Mutating a minibinder against a Pseudomonas choline-binding protein

The target is the substrate-binding protein of a Pseudomonas choline ABC transporter: MKLSITTAACAALLTFASGTWAAEPAACQTVRMGAVNWTDVVASSAVAQALLDGLGYKVKQTSASQQIILAGMAEKRLDVFLGYWQPTMQAVAQPYLDKQQIEVISPATLGDAQSTYAVPAYASEGGLKTFADIARFRDKLNNRIYLIEPGSGANRITAQMIADNTFGLQGFQAVESSEAGMLTAVKRAIKREQWVVFAGWKPHPMNLQIDMKYLSGSDGVFGPDEGAATVSIMTAAGYQQQCANVATLLHNLRFNSLQVSQVMAPILERKPPLDAARAWLKAHPEQVSAWLAGVTRFDGQPADAAQLALK

The starting binder has 64 residues: MDKEEREFYQKMFNQLLQEFLRKLENVKDSGEDSGERTEEVFQQFMKDLEAVFQFMFEEYKEEQ

In silico complex, binder last:
């Protein structure tokens, strides 16, 4: 019965219009999304979930470390991950990419990202502009570099540089905490006009809240220039062909740094991520319409930005 | 579950344990005695462990 209906519908639609829509396969209704507990990934994942929920999908998020997320995609236990930061995650991802177990959507979801060390603007004006400058100012820095959770990309990179004496950093202390803990310490240092080197990234509200400058000259330890980075969506191998409607949405899903930062701000103030995303989407109907281009609801009916259940 | 899949999950569990123990040592080496930092390390380990078990559970269901 379903096969007969589908066959007749496809034949009729091909007679009147090319590009006729077919029902999404039943297996595609559940979207298994991996998420790391970084506020930018939490924010972008919440936006994607709010859109998919409104289109009649059911998103199941699995919160785990990046290593577990990538392994889960390779084993086809997760479908989508919105937080592939390059270059910082390249080494962990490369084995899966080489075996074609994970696919990266091109172009990047976010092409104007940054991730490297940052300093207050006054320290930059005082001559701390590059990685090579850090050791020269070790006394002003009290031999400390402020970071986030142990095991994060920036923390691992820092630990290796200290161990290898890269840029003369032997003897420095990696001060590990959390995203919130690091930013609190940085803001206190700034109030006291102290010099501090910390993990900076964009998109993030810190770039609006702190008068900060990114360091250059990391010699491939971070991205080129001042930590140029991209954030891309990864999918399990074959997912984009199997679930073409979801894949179309994922290909349309392009952010700029300001948009992600706007969703992140209420999340950092402990608003539920999905509520922050829905509020943002309600405030940006033209963006929603652009992201829904060529996308249907799960049942194959036309998507309508005004009809999206963002309530 | 075949031998390759069993070895995959065994490797994942071993890597999780090694990373967990390394993170616990980093809390001690920082010189900070913070219950919050220790709790965060345990909570992350439990989340990762739960994710791996969920992947295994779904695979066993599919083999039925």
């Amino acid at each position: 019965m379903k096969l007969s209906i589908t066959t007749a519908a496809c034949a009729a639609l091909l007679t009147f219009a090319s590009g006729t829509w077919a029902a999404e396969p039943a297996a595609c209704q559940t979207v298994r999304m991996g998420a790391v507990n970084w506020t930018d990934v939490v924010a972008s994942s919440a936006v994607a979930q709010a859109l998919l929920d409104g289109l009649g999908y059911k998103v199941k998020q699995t919160s785990a470390s990046q290593q577990i997320i990538l392994a889960g995609m390779a084993e086809k236990r997760l479908d989508v991950f919105l937080g592939y930061w390059q270059p910082t995650m390249q080494a962990v991802a490369q084995p899966y990419l080489d075996k074609q177990q994970i696919e990266v959507i091109s172009p990047a979801t976010l092409g104007d990202a940054q991730s490297t060390y940052a300093v207050p603007a006054y320290a930059s004006e005082g001559g701390l502009k590059t990685f090579a400058d850090i050791a020269r100012f070790r006394d002003k820095l009290n031999n400390r570099i402020y970071l986030i959770e142990p095991g994060s990309g920036a923390n691992r990179i820092t630990a290796q540089m200290i161990a290898d004496n890269t840029f003369g950093l032997q003897g420095f202390q990696a001060v590990e905490s959390s995203e919130a803990g690091m930013l609190t310490a940085v803001k206190r240092a700034i109030k006291r006009e102290q010099w501090v080197v910390f993990a900076g990234w964009k998109p993030h509200p810190m770039n609006l809240q702190i008068d900060m400058k990114y360091l250059s000259g990391s010699d491939g330890v971070f991205g080129p220039d001042e930590g140029a980075a991209t954030v891309s969506i990864m999918t399990a191998a074959g997912y984009q062909q199997q679930c073409a409607n979801v894949a179309t949405l994922l290909h349309n899903l392009r952010f700029n740094s300001l948009q992600v930062s706007q969703v992140m701000a209420p999340i950092l103030e402990r608003k539920p991520p999905l509520d922050a995303a829905r509020a943002w989407l309600k405030a940006h109907p033209e963006q929603v319409s652009a992201w829904l281009a060529g996308v249907t609801r799960f049942d194959g009916q036309p998507a309508d930005a005004a009809q999206l259940a963002l309530k | 579950m075949d031998k390759e899949e069993r070895e995959f999950y065994q490797k994942m569990f071993n890597q999780l344990l090694q990373e967990f123990l390394r993170k616990l040592e980093n809390v001690k080496d920082s010189g900070e005695d913070s219950g919050e930092r220790t709790e965060e390390v345990f909570q992350q380990f439990m989340k990762d462990l739960e994710a791996v078990f969920q992947f295994m559970f779904e695979e066993y269901k599919e083999e039925q």

The binder's two helices, joined by a loop, span two parts of the target. At one, binder Leu16, Val52 and Phe55 gather around target Ile68, with target Ser65 and Arg77 offering polar contacts. At the other, binder Arg37 hydrogen-bonds to the backbone of target Glu176. All structures and binding changes here are computed, not measured. Mutated residues always belong to the binder, and their contact partners to the target.

Design 1. The mutation p.Glu32Val replaces a loop glutamate that has no stable contact with the target. Modeling suggests a large gain in affinity, and the mutation is kept. Val32 rests against target Arg144 and Val175, while binder Asn26 gains hydrogen bonds to the backbone of Ala174 and Glu176. A small hydrophobic side chain probably helps seat the loop on these target strands.

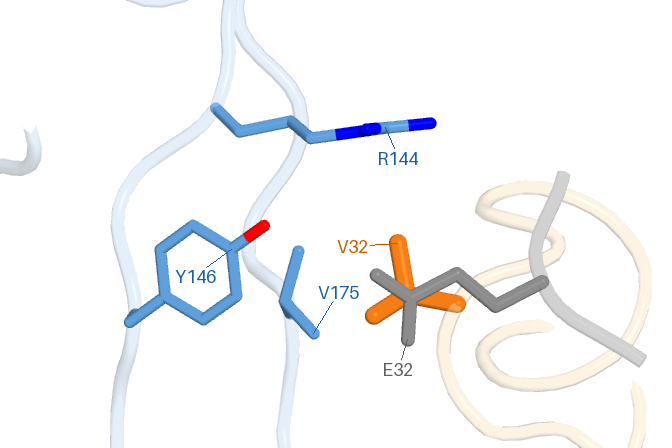
Binder p.Glu32Val near target Arg144, Tyr146 and Val175 (blue), with the old side chain gray, the new one orange and the old binder laid onto the new pose. These views use one predicted model apiece and draw its polar contacts as dashes; the text counts only contacts that most of the models share.

Design 2. In helix 1, p.Arg22Gln changes an arginine that forms a salt bridge with target Glu176. This makes predicted binding weaker than in the best design so far, so Arg22 stays. The glutamine finds no lasting partner, which suggests that the charge pairing matters.

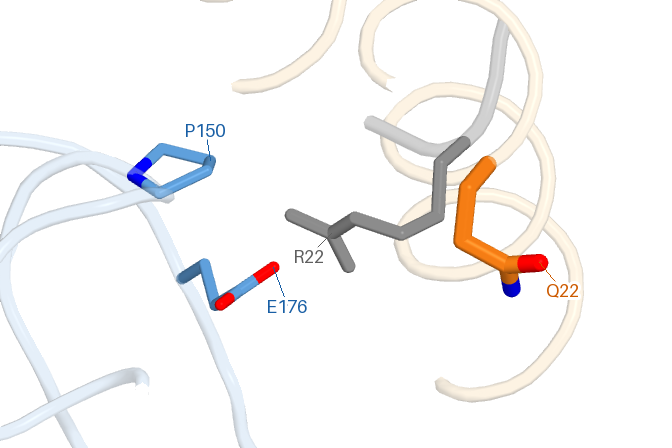
Binder p.Arg22Gln with target Pro150 and Glu176.

Design 3. The pair p.Lys23Arg/p.Phe55Trp alters a lysine lying against target Pro150 and a phenylalanine nestled among Ile68, Gly72, Arg77 and Leu78. By the model's reckoning, this is a stronger binder than the best design so far, and both mutations carry forward. Arg23 adds contact with Glu149 and a hydrogen bond to the Ser177 backbone. Trp55 keeps the same neighbors but loses a backbone hydrogen bond to Arg77. Arginine's polar reach, the larger ring or both could be responsible.

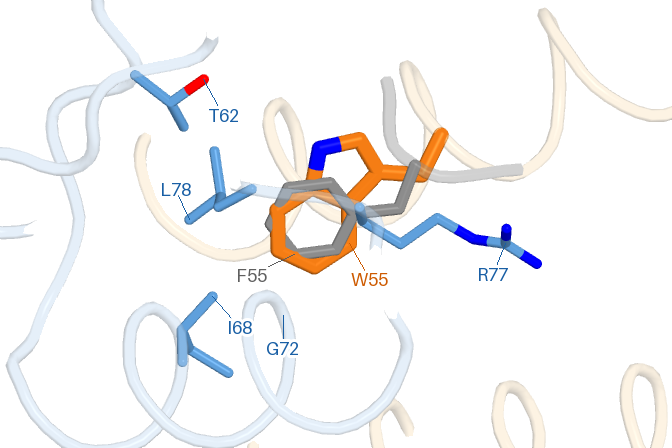
Binder p.Phe55Trp with target Ile68, Gly72, Arg77 and Leu78.

Design 4. Of the residues changed in p.Leu21Ile/p.Asp29Lys/p.Glu50Asp, only Asp29 engages the target, through a backbone hydrogen bond to Gln173. My read of the prediction is probably no real difference in affinity, so design 3 stands. Lys29 leans on Gln173 instead, and the other two positions remain out of contact, which may explain the tolerance.

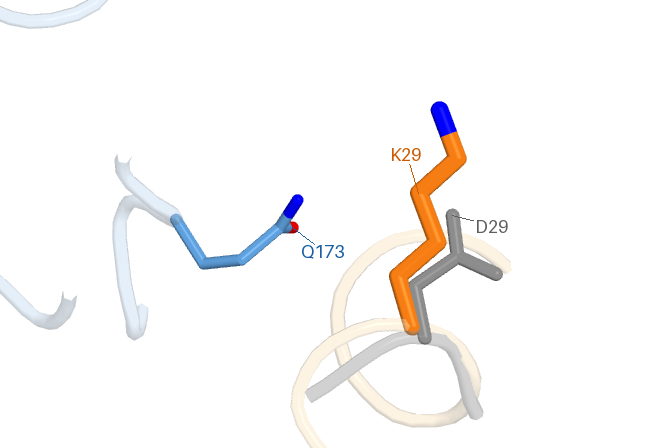
Binder p.Asp29Lys with target Gln173.

Design 5. In helix 2, p.Lys47Glu reverses the charge of a residue touching target Ser63. Once it is introduced, the binder is predicted to be neither tighter nor weaker, and it is not kept. Glu47 hydrogen-bonds to the same serine, a neutral partner that apparently accepts either charge.

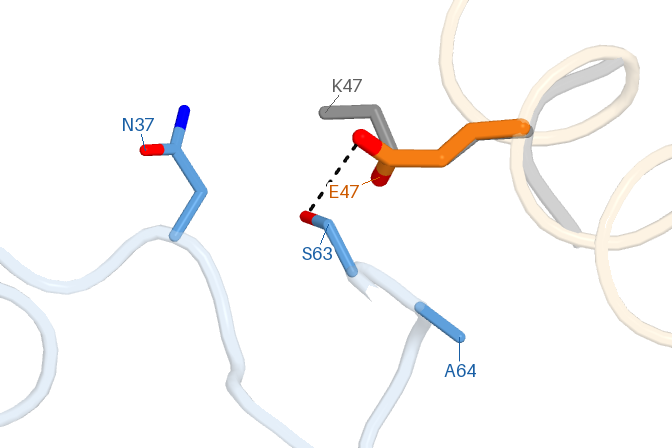
Binder p.Lys47Glu with target Asn37, Ser63 and Ala64.

Design 6. The pair p.Glu19Asp/p.Asp33Pro shortens a glutamate beside target Pro150 and replaces a loop aspartate paired with Arg188. Modeling suggests a large loss of affinity against design 3. Asp19 still meets Pro150, but Pro33 only grazes Arg188, and binder Val32 leaves Arg144. Losing the salt bridge and constraining the loop is a plausible cause, though Asp19 may contribute.

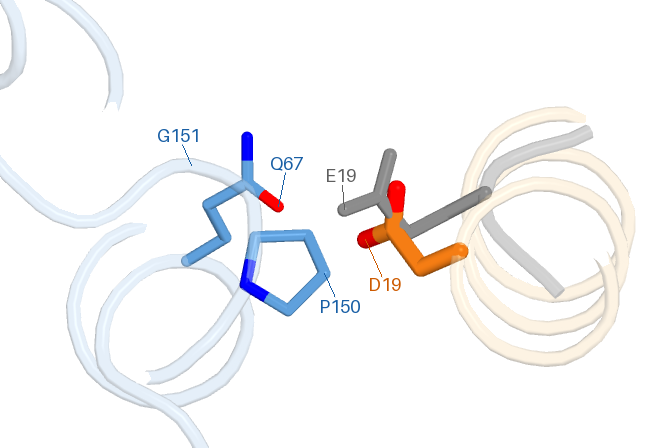
Binder p.Glu19Asp with target Gln67, Pro150 and Gly151.

Design 7. With p.Glu5Gln/p.Met46Lys, the changes fall on a glutamate salt-bridged to target Arg77 and a methionine outside the interface. They leave predicted binding about the same and are not adopted. Neither new residue holds the target, but binder Glu62 picks up a salt bridge to Arg77, perhaps compensating.

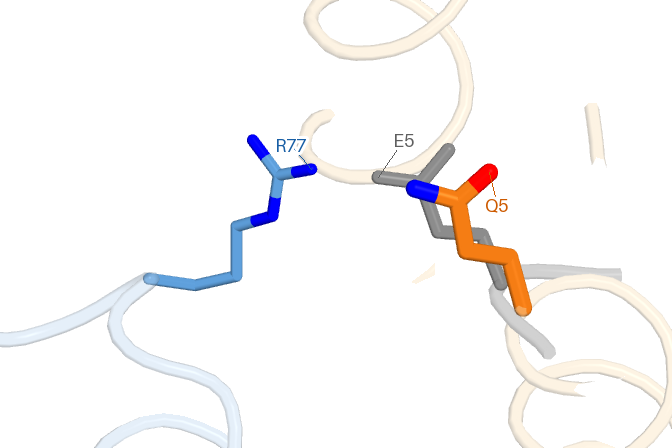
Binder p.Glu5Gln with target Arg77.

Design 8. The pair p.Asp33Gln/p.Asp48Phe replaces the partner of target Arg188 and a helix 2 aspartate that touches Ile68 and hydrogen-bonds to the side chain and backbone of Ser65. By the model's reckoning, this is a far weaker binder than the best design so far. No reliable pose emerges, so the new contacts are unknown. Phenylalanine cannot make those hydrogen bonds and glutamine lacks the charge, so either could be to blame.

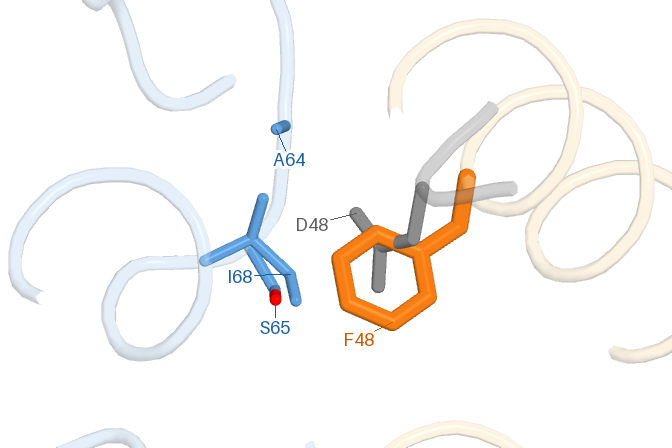
Binder p.Asp48Phe, laid onto the earlier design's pose, with target Ala64, Ser65 and Ile68.

Design 9. In helix 1, p.Tyr9Phe takes the hydroxyl off a tyrosine that hydrogen-bonds to target Arg77. I read the prediction as probably no real change in affinity, and Tyr9 stays. The phenyl ring lies against Arg77, so the hydrogen bond seems dispensable.

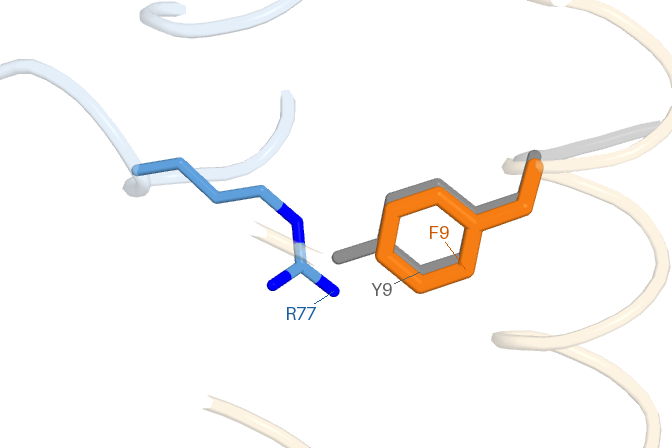
Binder p.Tyr9Phe with target Arg77.

Design 10. The set p.Phe8Gln/p.Arg23Tyr/p.Asn26Phe runs along helix 1, where Phe8 touches target Glu75, Arg23 meets Glu149, Pro150 and Ser177, and Asn26 bonds to the backbone of Ala174 and Glu176. With these in place, the binder becomes much weaker in the model than design 3. Gln8 still reaches Glu75, Tyr23 shifts to Glu176 and Phe26 lies along Gln173 to Val175. Neither ring keeps the hydrogen bonds to the target backbone, and packing is probably a poor substitute.

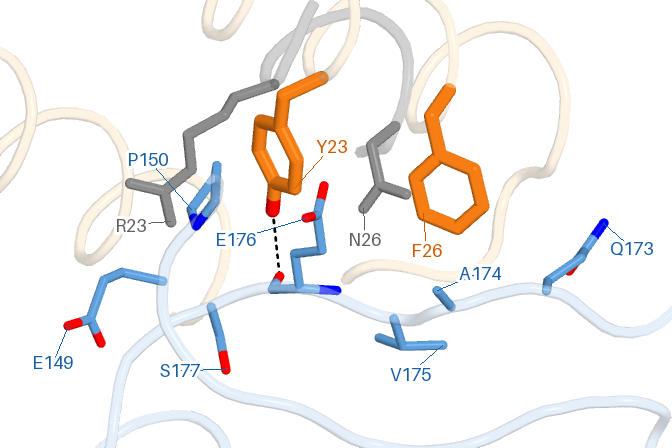
Binder p.Arg23Tyr/p.Asn26Phe with target Glu149, Pro150 and Gln173 to Ser177.

Design 11. In p.Tyr9Phe/p.Glu19Pro/p.Asp33Glu, the old residues contact target Arg77, Pro150 and Arg188, respectively. Modeling suggests that the binder loses affinity against design 3. Glu33 switches to Arg192 and the loop gains backbone hydrogen bonds, but binder Asn26 loses its bond to Ala174. Since Phe9 alone is tolerated, I suspect the rearranged loop or helix strain from Pro19, which still touches Pro150.

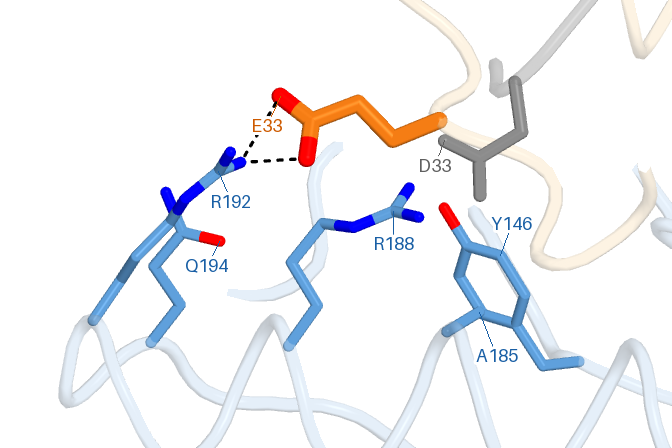
Binder p.Asp33Glu with target Tyr146, Arg188 and Arg192.

Design 12. Here p.Asp29Lys comes alone, at the helix 1 position with a backbone hydrogen bond to target Gln173. It makes no appreciable difference to predicted binding and is not kept. The lysine merely brushes Gln173, so that bond appears to add little.

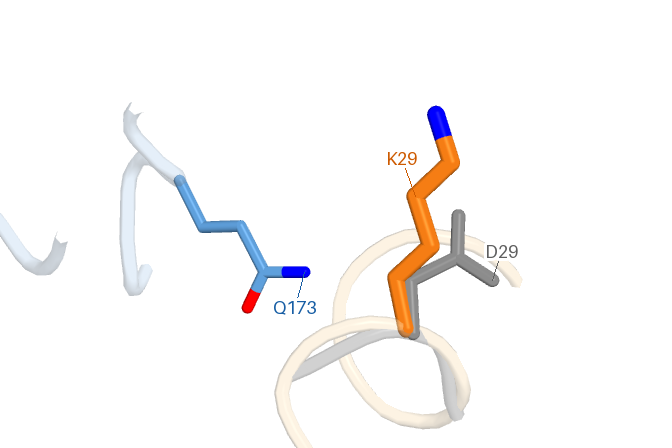
Binder p.Asp29Lys beside target Gln173.

Design 13. In helix 2, p.Glu36Leu replaces a glutamate with no regular partner. By the model's reckoning, the variant binds about as well as the best design so far, which stands. Leu36 only skims target Gly181, probably burying too little surface to help.

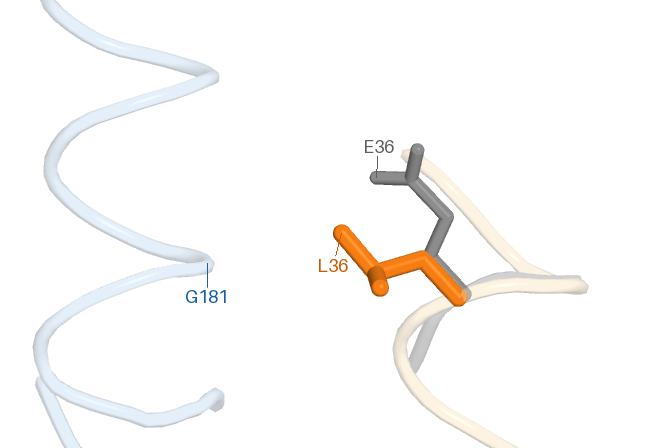
Binder p.Glu36Leu with target Gly181.

Design 14. The pair p.Arg23Gln/p.Asn26Gln changes the residues bonded to the target backbone at Ser177, Ala174 and Glu176. My read of the prediction is a large loss in affinity against design 3. Gln23 keeps Pro150 and Gln26 keeps the Ala174 bond, but their bonds to Ser177 and Glu176 go, and binder Val32 slips off Tyr146 and Val175. Polarity alone seems insufficient here without the appropriate length and geometry.

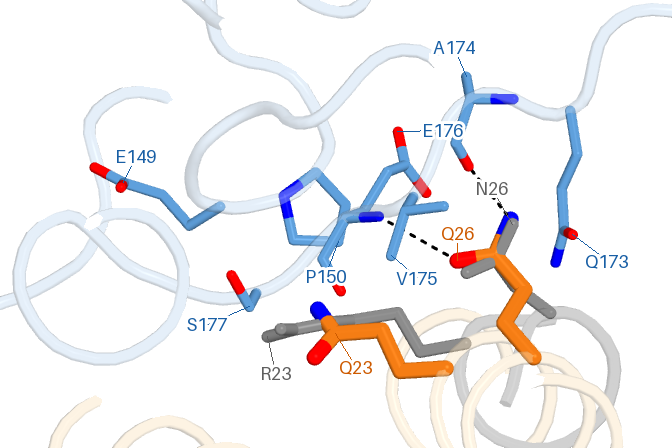
Binder p.Arg23Gln/p.Asn26Gln with target Glu149, Pro150 and Gln173 to Ser177.

Design 15. In helix 1, p.Met12Gln/p.Gln15Trp/p.Ser30Thr changes a methionine against target Ile68 and Ala71, an unengaged glutamine, and a serine just within reach of Arg144, Gln173 and Val175. Once these are introduced, the binder is predicted to be tighter than design 3, and all three are kept. Trp15 covers Gln67 and Ile68, while Thr30 settles against Gln173 and Val175 and makes a backbone hydrogen bond to Arg144. These contacts may outweigh the looser hold of binder Gln12 and Leu16 on Ile68, though no single mutation can be credited.

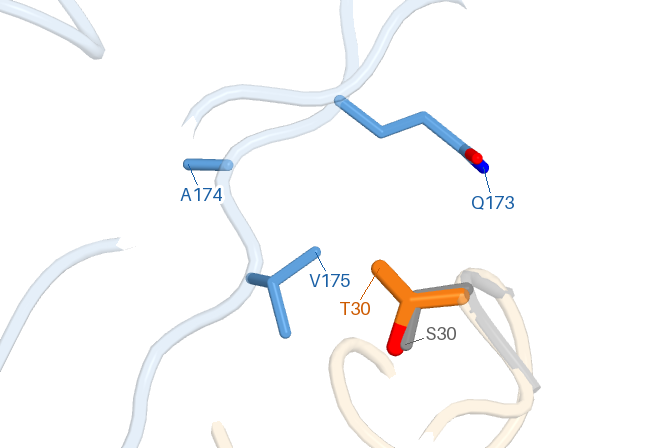
Binder p.Ser30Thr with target Gln173, Ala174 and Val175.

Design 16. The pair p.Glu19Ala/p.Glu40Arg replaces one glutamate that grazes target Pro150 and another that hydrogen-bonds to Ser177 and Ser178. It makes predicted binding weaker than in design 15. Ala19 falls out of contact. Arg40 still bonds to Ser178 but trades Ser177 for Ala180 and Gly181, and binder Arg22 and Arg23 lose their links to Glu176 and Ser177. The added positive charge may unsettle this polar network, although Ala19 could share the blame.

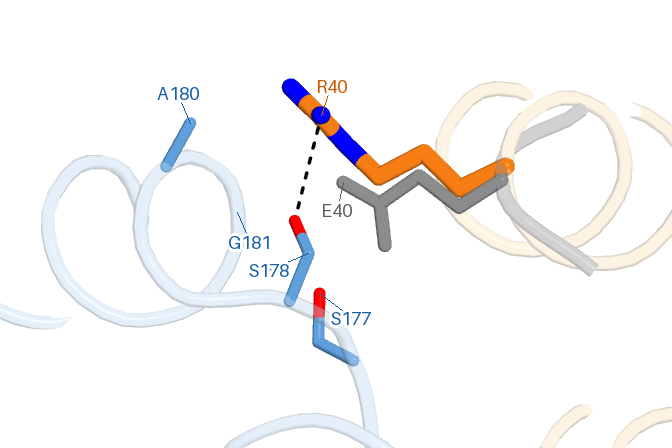
Binder p.Glu40Arg with target Ser177, Ser178, Ala180 and Gly181.

The best overall is design 15, which carries p.Met12Gln/p.Gln15Trp/p.Lys23Arg/p.Ser30Thr/p.Glu32Val/p.Phe55Trp. It has a confidently modeled interface and is predicted to bind far better than the start: MDKEEREFYQKQFNWLLQEFLRRLENVKDTGVDSGERTEEVFQQFMKDLEAVFQWMFEEYKEEQ

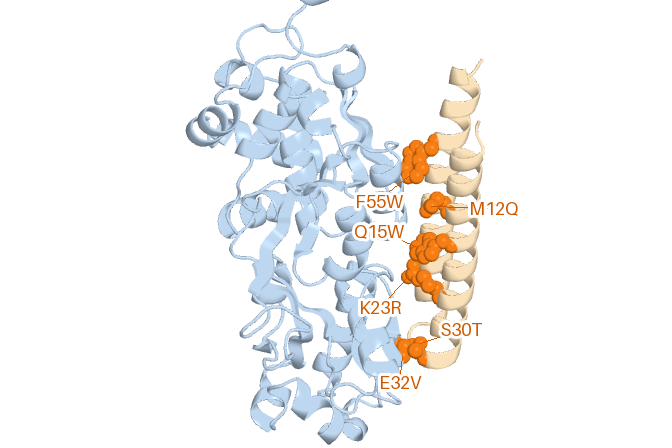
The whole final complex, with the target pale blue, the binder pale orange and side chains that differ from the start as orange spheres.

Against this target, the predictions favor a small hydrophobic side chain at binder position 32, facing target Arg144 and Val175, which is the clearest gain from a single mutation. Around target Ile68 they favor nonpolar cover from binder Trp15, Val52 and Trp55, although both tryptophans, like Thr30, are tested only in combination.

They also favor closely fitted polar contacts: binder Arg22 with target Glu176, binder Arg23 and Asn26 along the target backbone from Ala174 to Ser177, and acids at binder positions 33, 40 and 48, facing target Arg188, Ser177/Ser178 and Ser65. Of these, only Arg22 is tested alone. Binder positions 5, 9, 29, 36 and 47 tolerate the changes tried. The predictions argue against swapping the fitted polar residues for aromatics or even glutamine and, more tentatively, against proline in helix 1 or the loop.